Minibinder variants against the ribonuclease P protein component

Target sequence: MSDQGFPRRQRLLTAGDYQHVFAHASFKVHGKGLLVLARPNALGYPRVGFVFSKKNVRRAVDRNRLKRLVRESFRLQSHRLPAVDIIVLARRGVDALDNATLHRQLHGMWRRLEKDVRKQSVASTPSP

Starting binder, 63 residues: MSKKELKKAFKIFLKAFEEAVERAEKNGNEEPEFKDEAQEKAFEENLNGAVEYIENYPMEDLQ

Computed backbone of the complex, before any changes:
């Protein structure tokens, strides 16, 4: 029933979780006003965390709207995403985008992440 | 800003953010909890430099 909610196990929760991605991110995916960082994990499922600042997204209502949209978008796509730990960073200007635009952008960003992880996995695996 | 200045911003940002996450974790909360305004300022004022560093340089330099 995890596709009805955002279970705790699919969240980056500890300082170490965030540090590990920031220090070792293998994938960077850009969107309008968003940056996605990701690193393969050993858990077998994706996890997501957020970095939304007051400097880049001044109003709390906008930070909460963005968080909700990212969680929903991630929830809908988590069954397709590879086993990566993900950080979503908000950049200046993202709060001016409407919900439909953000949802479409996030969907495209998840798909690009999926493709990038698969390309690197194939390229890094030597043939026997 | 220089690579050295951006890396410094990234380290300052990351330390503040990690401590806020650790504090939230200990209190059973999911949102970062800054201990004071100085820690929140360190996060807020260094995030953009940290993002610029992340976007322009390989991550292996941070170990």
């Amino acid at each position: 029933m995890s596709d009805q909610g955002f279970p705790r196990r699919q969240r980056l929760l500890t300082a170490g979780d965030y540090q590990h991605v920031f220090a070792h991110a293998s994938f960077k995916v850009h969107g309008k006003g968003l940056l996605v960082l990701a690193r393969p994990n050993a858990l077998g499922y994706p996890r997501v965390g957020f970095v939304f600042s007051k400097k880049n997204v001044r109003r709390a209502v906008d930070r909460n709207r963005l968080k909700r949209l990212v969680r929903e978008s991630f929830r809908l796509q988590s069954h397709r995403l590879p086993a990566v730990d993900i950080i979503v960073l908000a950049r200046r200007g993202v709060d001016a985008l409407d919900n439909a635009t953000l949802h479409r952008q996030l969907h495209g960003m998840w798909r690009r992440l999926e493709k990038d992880v698969r390309k690197q996995s194939v390229a890094s695996t030597p043939s026997p | 800003m220089s690579k050295k200045e951006l890396k410094k911003a990234f380290k300052i940002f990351l330390k503040a953010f990690e401590e806020a996450v650790e504090r939230a974790e200990k209190n059973g909360n999911e949102e970062p909890e800054f201990k004071d305004e100085a820690q929140e300022k360190a996060f807020e004022e260094n995030l953009n430099g940290a993002v610029e560093y992340i976007e322009n340089y390989p991550m292996e330099d941070l170990q």

The site spans a target helix bearing A15, Y18, Q19 and F22, strands bearing K28, H30, L37 and V51, and a polar loop from S53 to N56, with basic residues nearby. The binder meets it with two helices and their connecting loop. All structures and outcomes here are computed rather than measured, so every judgment about binding is a prediction. Each candidate is made from, and compared with, the best design so far, called the reference. Mutations are always in the binder.

1. F to G at position 17 removes a first-helix ring that lies against target Y18, F22 and V51. The candidate ranks far worse and is dropped. Glycine makes no lasting target contact, so it probably leaves a hydrophobic gap, and it may also loosen the helix.

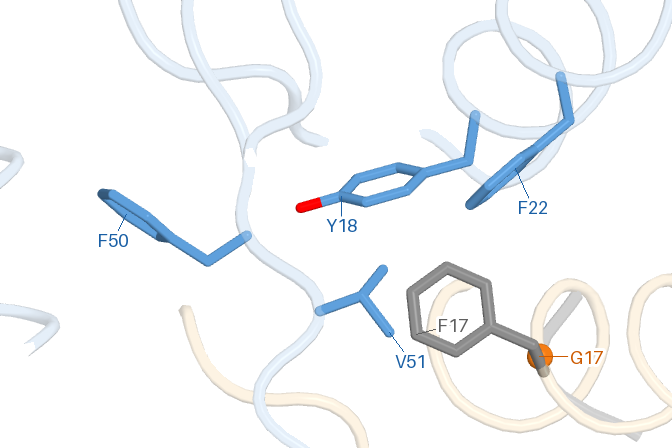
F to G at position 17, with the old side chain in gray, the new residue in orange and target Y18, F22, F50 and V51 in blue. These views use one predicted model apiece and draw its polar contacts as dashes; only those that persist from model to model count as bonds in the text.

2. E to A at position 44 replaces a second-helix glutamate that rests on target S53 and K54 and hydrogen-bonds to the backbone of K54 and K55. The modelled interaction gets weaker, so E44 stays. Alanine only grazes the loop, and the missing hydrogen bonds are the likely cost.

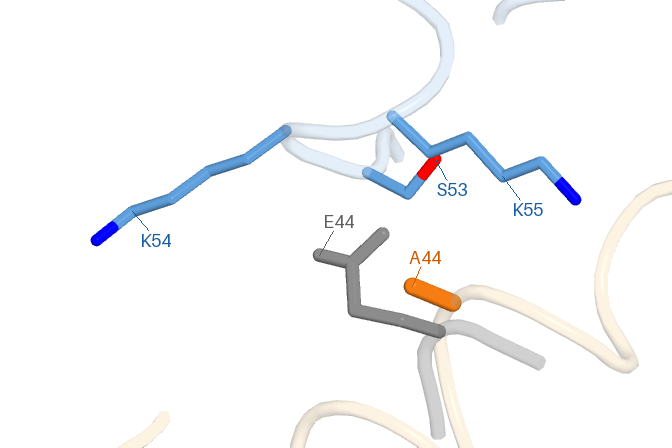
E to A at position 44, beside target S53, K54 and K55.

3. E to L at position 18 alters a first-helix residue touching target A15 and Q19. The modelled interface improves, and this becomes the reference. Leucine keeps both contacts and adds target Y18, while binder I54 picks up target L35. A nonpolar side chain seems to suit this helix face better than a carboxylate.

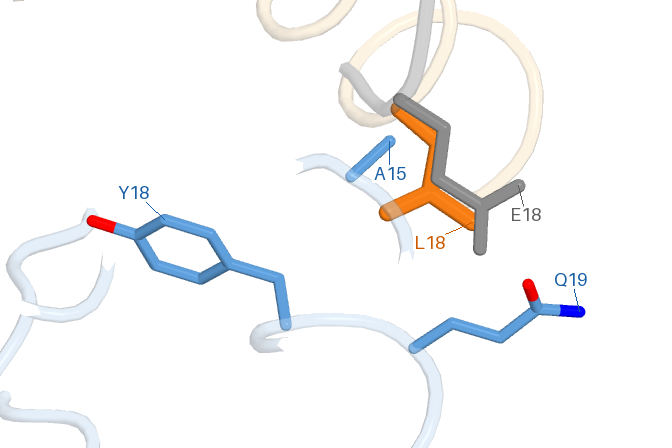
E to L at position 18, with target A15, Y18 and Q19.

4. E to G at position 31 takes away a loop side chain that forms a salt bridge with target K67. The ranking is essentially unchanged, and the reference stands. Glycine has no stable contact, suggesting the bridge contributes little, as is common for ion pairs exposed to water.

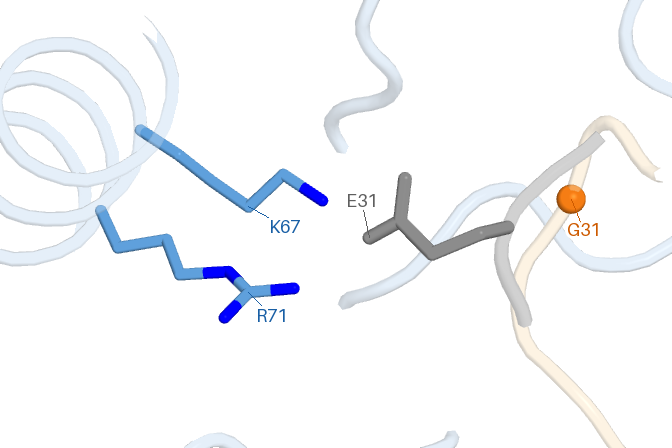
E to G at position 31, near target K67 and R71.

5. K to A at position 4, in the first helix, comes with N to K at position 29, in the loop. Neither original residue consistently touches the target. The candidate scores about level with the reference and is set aside. The replacements make no steady contact either, which probably explains the result.

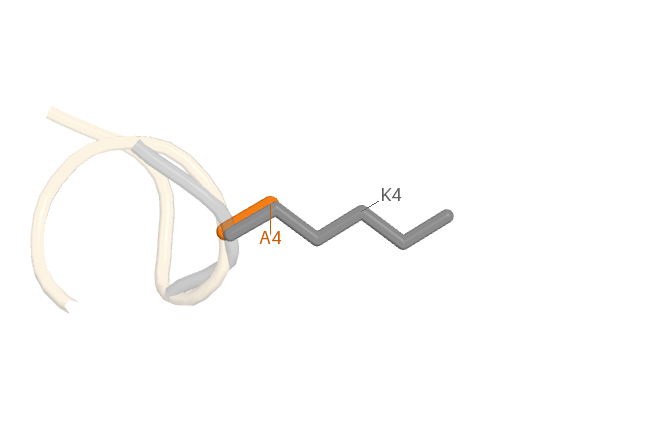
K to A at position 4, with no target residue close enough to draw.

6. E to G at position 31 is paired with M to I at position 59. The glutamate bridges to target K67, while the methionine, late in the second helix, brushes target F22, A23, A25 and K28. The modelled interaction stays about the same, and neither mutation is kept. The bridge disappears and isoleucine settles against target A25 through K28, closer packing that brings no evident net gain.

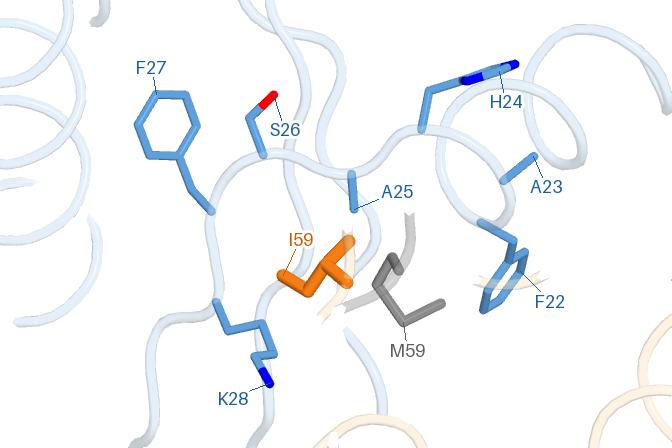
M to I at position 59, along target F22 through K28.

7. E to D at position 30 shortens a loop residue that pairs with target R11 and touches L13. It ranks about the same, so E30 remains. Aspartate keeps the salt bridge but loses the packing and sits near the like-charged target D3. The retained charge may be enough here.

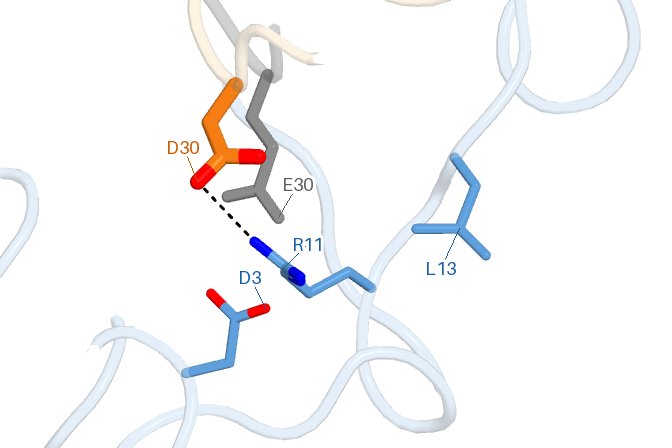
E to D at position 30, with target D3, R11 and L13.

8. E to Q at position 25 accompanies E to D at position 55. The former, in the first helix, touches target T14; the latter, in the second, touches target H30 and L35 and bridges to R91. The modelled interface holds steady, and the reference is retained. Glutamine still meets T14. Aspartate loses L35 but keeps the other partners and hydrogen-bonds to H30, so these conservative swaps appear to do much the same job.

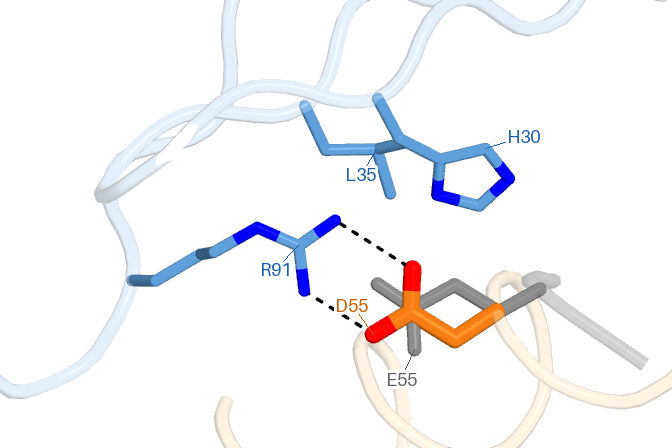
E to D at position 55, with target H30, L35 and R91.

9. F to Y at position 13 adds a hydroxyl to a first-helix ring contacting target F22 and V51. This is expected to hurt and is not adopted. Tyrosine holds F22 but loses V51, although binder L47 gains target N56. The polar tip probably fits poorly in this hydrophobic patch.

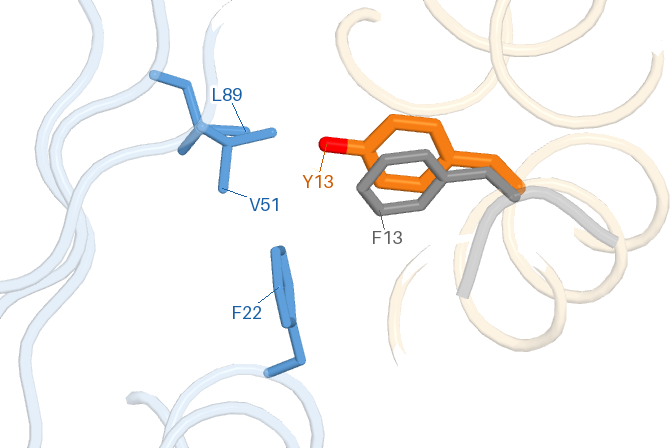
F to Y at position 13, beside target F22, V51 and L89.

10. P to L at position 58 replaces a second-helix proline that only skims target K28. The candidate scores above the reference and takes its place. Leucine reaches target L37. Nearby, backbone hydrogen bonding to target K28 shifts from binder I54 and Y57 to E55, which also bonds to target H30 but leaves L35. Added hydrophobic contact and a more regular helix could both contribute.

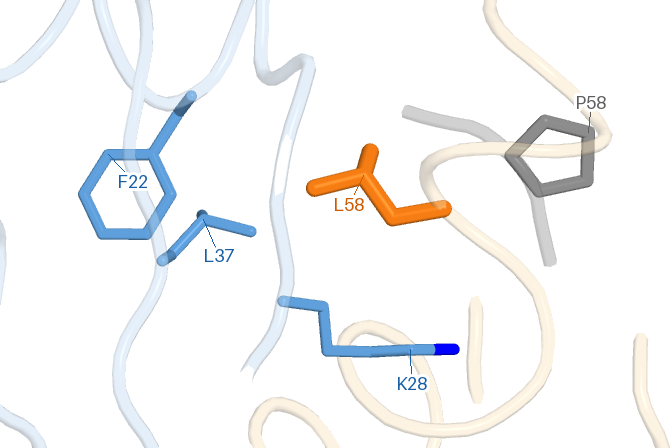
P to L at position 58, with target F22, K28 and L37.

11. L to W at position 18 enlarges the residue lying across target A15, Y18 and Q19. The modelled interaction gets much weaker, and leucine is retained. Tryptophan touches A15 and Q19 but misses Y18. The starting glutamate also missed it, so the size of the drop may reflect awkward bulk as well.

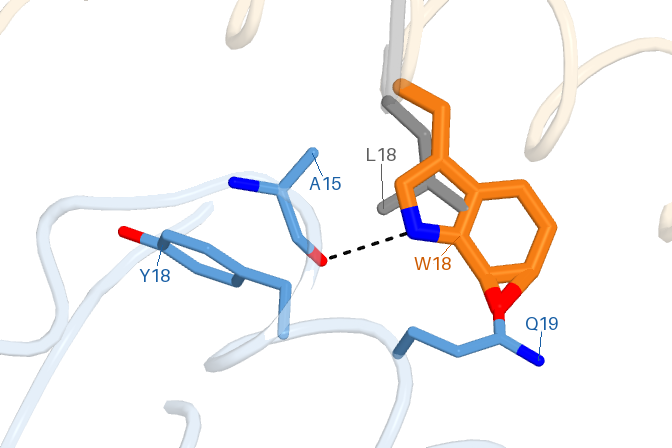
L to W at position 18, with target A15, Y18 and Q19.

12. L to W at position 62 changes the end of the second helix, where leucine rests on target A23, H24 and A25. The candidate ranks worse and is discarded. Tryptophan finds no lasting contact, perhaps because its rigid ring cannot nestle where leucine does.

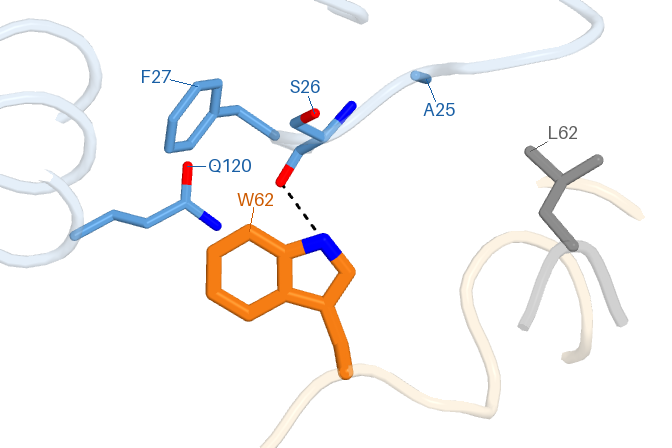
L to W at position 62, with the old binder superimposed on the new model, near target A25, S26, F27 and Q120.

13. E to Y at position 25 joins L to Y at position 47. The glutamate touches target T14 and hydrogen-bonds to the A15 backbone; the second-helix leucine touches target S53. The modelled interaction gets stronger, and both mutations enter the reference. Y25 lies on target L13 and T14. Y47 contacts target F52, S53 and A90 and hydrogen-bonds to the V51 and A90 backbones. These gains plausibly outweigh losses such as binder E40's bridge to target K54, though neither tyrosine is tested alone.

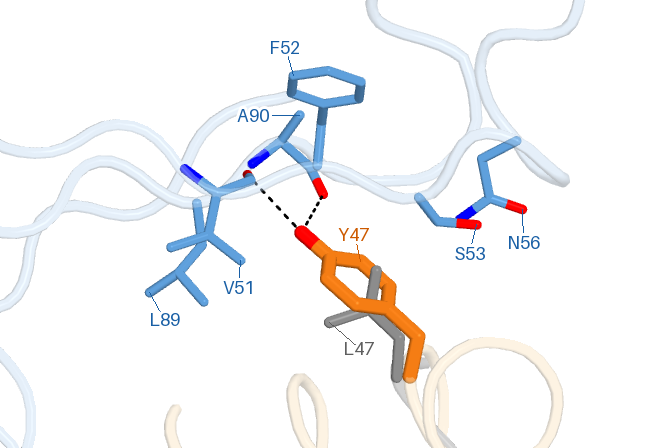
L to Y at position 47, among target V51, F52, S53, N56, L89 and A90.

14. N to Q at position 48 lengthens a second-helix amide that hydrogen-bonds to target N56. The ranking hardly moves, and N48 stays. Glutamine makes only glancing contact with target N56 and R92, which suggests the bond is dispensable.

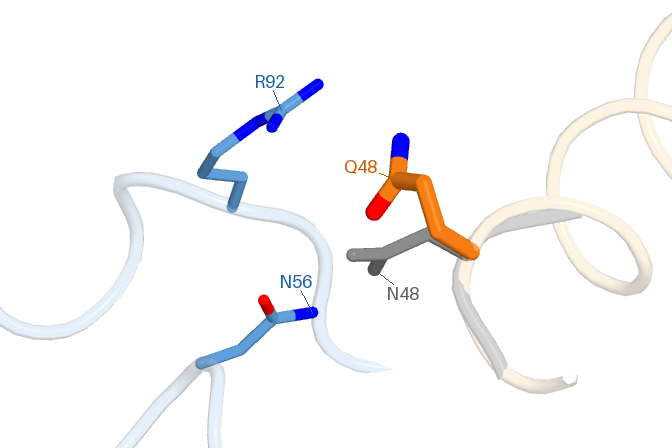
N to Q at position 48, near target N56 and R92.

15. L to Y at position 14 changes a first-helix contact with target F22. The candidate is about even with the reference and does not replace it. Tyrosine also leans on F22, so either side chain apparently serves. Extra packing elsewhere, including binder I54 against target L89, yields no clear benefit.

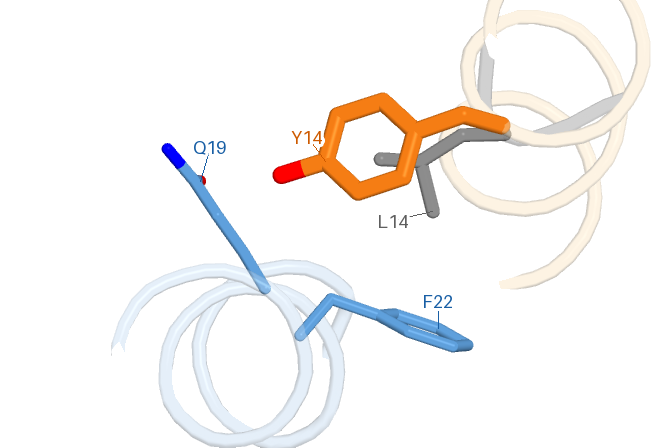
L to Y at position 14, beside target Q19 and F22.

16. F to R at position 13 and N to L at position 48 replace the ring on target F22 and V51 and the amide bonded to target N56. The modelled interface deteriorates, and both are dropped. Arginine scarcely reaches target V51 and S53, and leucine has no stable partner. Binder F17 also loses target F22, and Y47 its bond to target V51. Charge in the hydrophobic patch is a plausible cause, but the two effects are not separated.

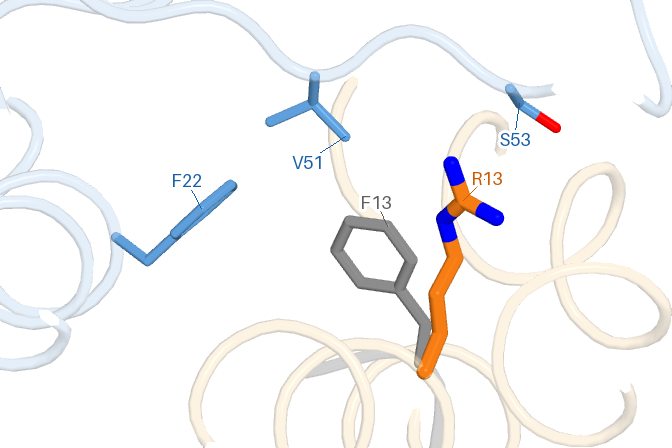
F to R at position 13, with target F22, V51 and S53.

17. E to I at position 31 is combined with I to Y at position 54. The glutamate pairs with target K67, and the second-helix isoleucine sits against target F22, L35 and L37. The candidate scores far below the reference and is rejected. I31 barely meets K67. Y54 loses L35, keeps the other packing and hydrogen-bonds to target F22 and K28, while binder F13 and L62 lose contacts. Since position 31 tolerates glycine, crowding by tyrosine seems the likelier explanation, though it is not isolated.

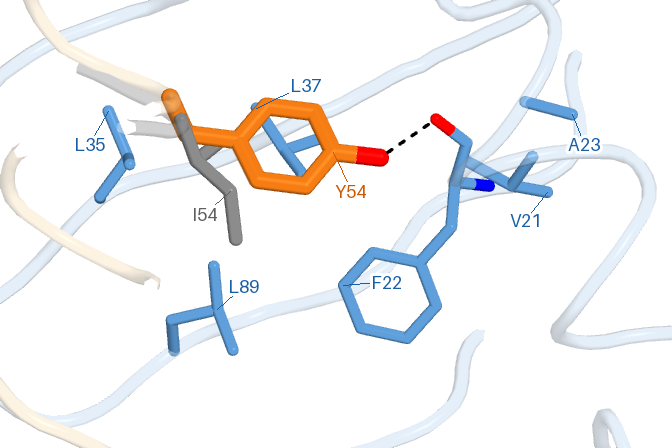
I to Y at position 54, among target V21, F22, A23, L35, L37 and L89.

18. Y to E at position 25 comes with E to A at position 55. The tyrosine covers target L13 and T14, and the glutamate side chain engages target H30 and R91. There is no appreciable change in rank, so the reference holds. E25 touches only T14, and A55 keeps just its backbone bond to target K28. This hints that Y47 matters more than Y25 in candidate 13, although the present mutations could offset each other.

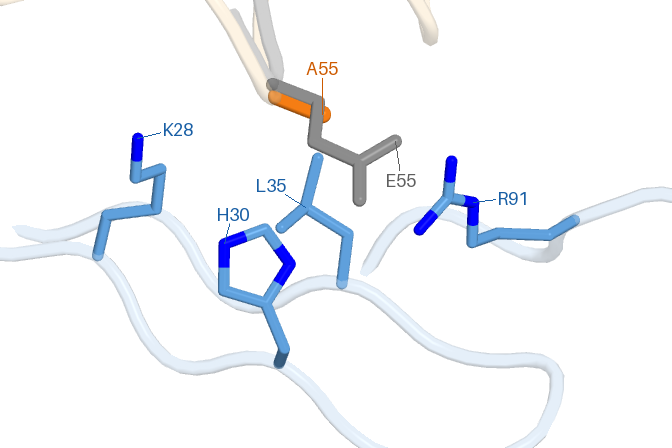
E to A at position 55, with target K28, H30, L35 and R91.

19. F to L at position 10 and L to P at position 14 alter first-helix residues that both touch target F22. The modelled interface deteriorates sharply, and neither is carried forward. L10 loses its target contact, while proline still meets F22. Proline lacks a backbone NH and may distort the helix, but loss of the ring could matter too.

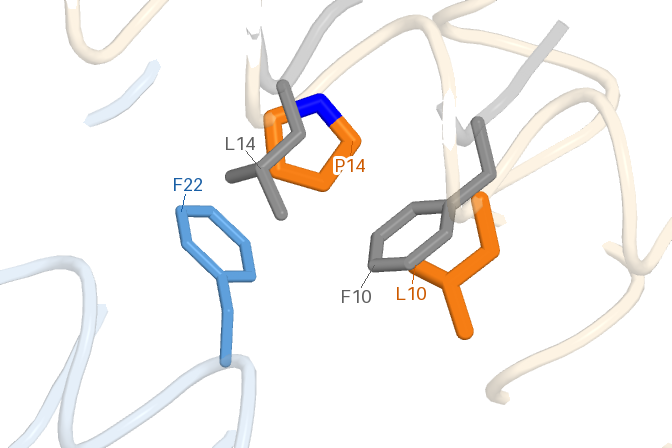
L to P at position 14 and F to L at position 10, beside target F22.

The best design overall is candidate 13, which ranks far better than the start and has a confidently predicted interface. It carries E to L at position 18, E to Y at position 25, L to Y at position 47 and P to L at position 58.

Final sequence: MSKKELKKAFKIFLKAFLEAVERAYKNGNEEPEFKDEAQEKAFEENYNGAVEYIENYLMEDLQ

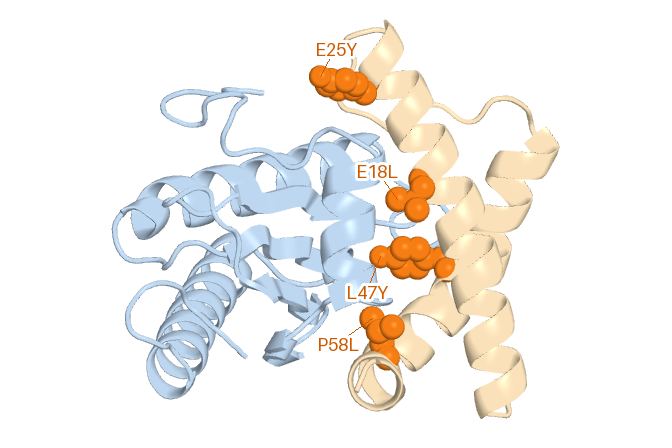
The whole final complex, with the target in pale blue, the binder in pale orange and side chains that differ from the start as orange spheres.

The predictions favor a binder with a well-fitted hydrophobic face over target Y18, F22, L37 and V51: phenylalanine at binder positions 13 and 17, leucine at 18 and 58, and probably F10 and I54, with L62 extending the contact to target A23 through A25. Around target V51 to K55, they favor side chains that hydrogen-bond to backbone, namely E44 and, on evidence shared with Y25, Y47. Binder positions 30, 31, 48 and 55 look more forgiving, and 14 accepts leucine or tyrosine. They argue against glycine at 17, alanine at 44, polar groups at 13 and tryptophan at 18 or 62, and, from paired mutations only, against tyrosine at 54 and proline within the first helix.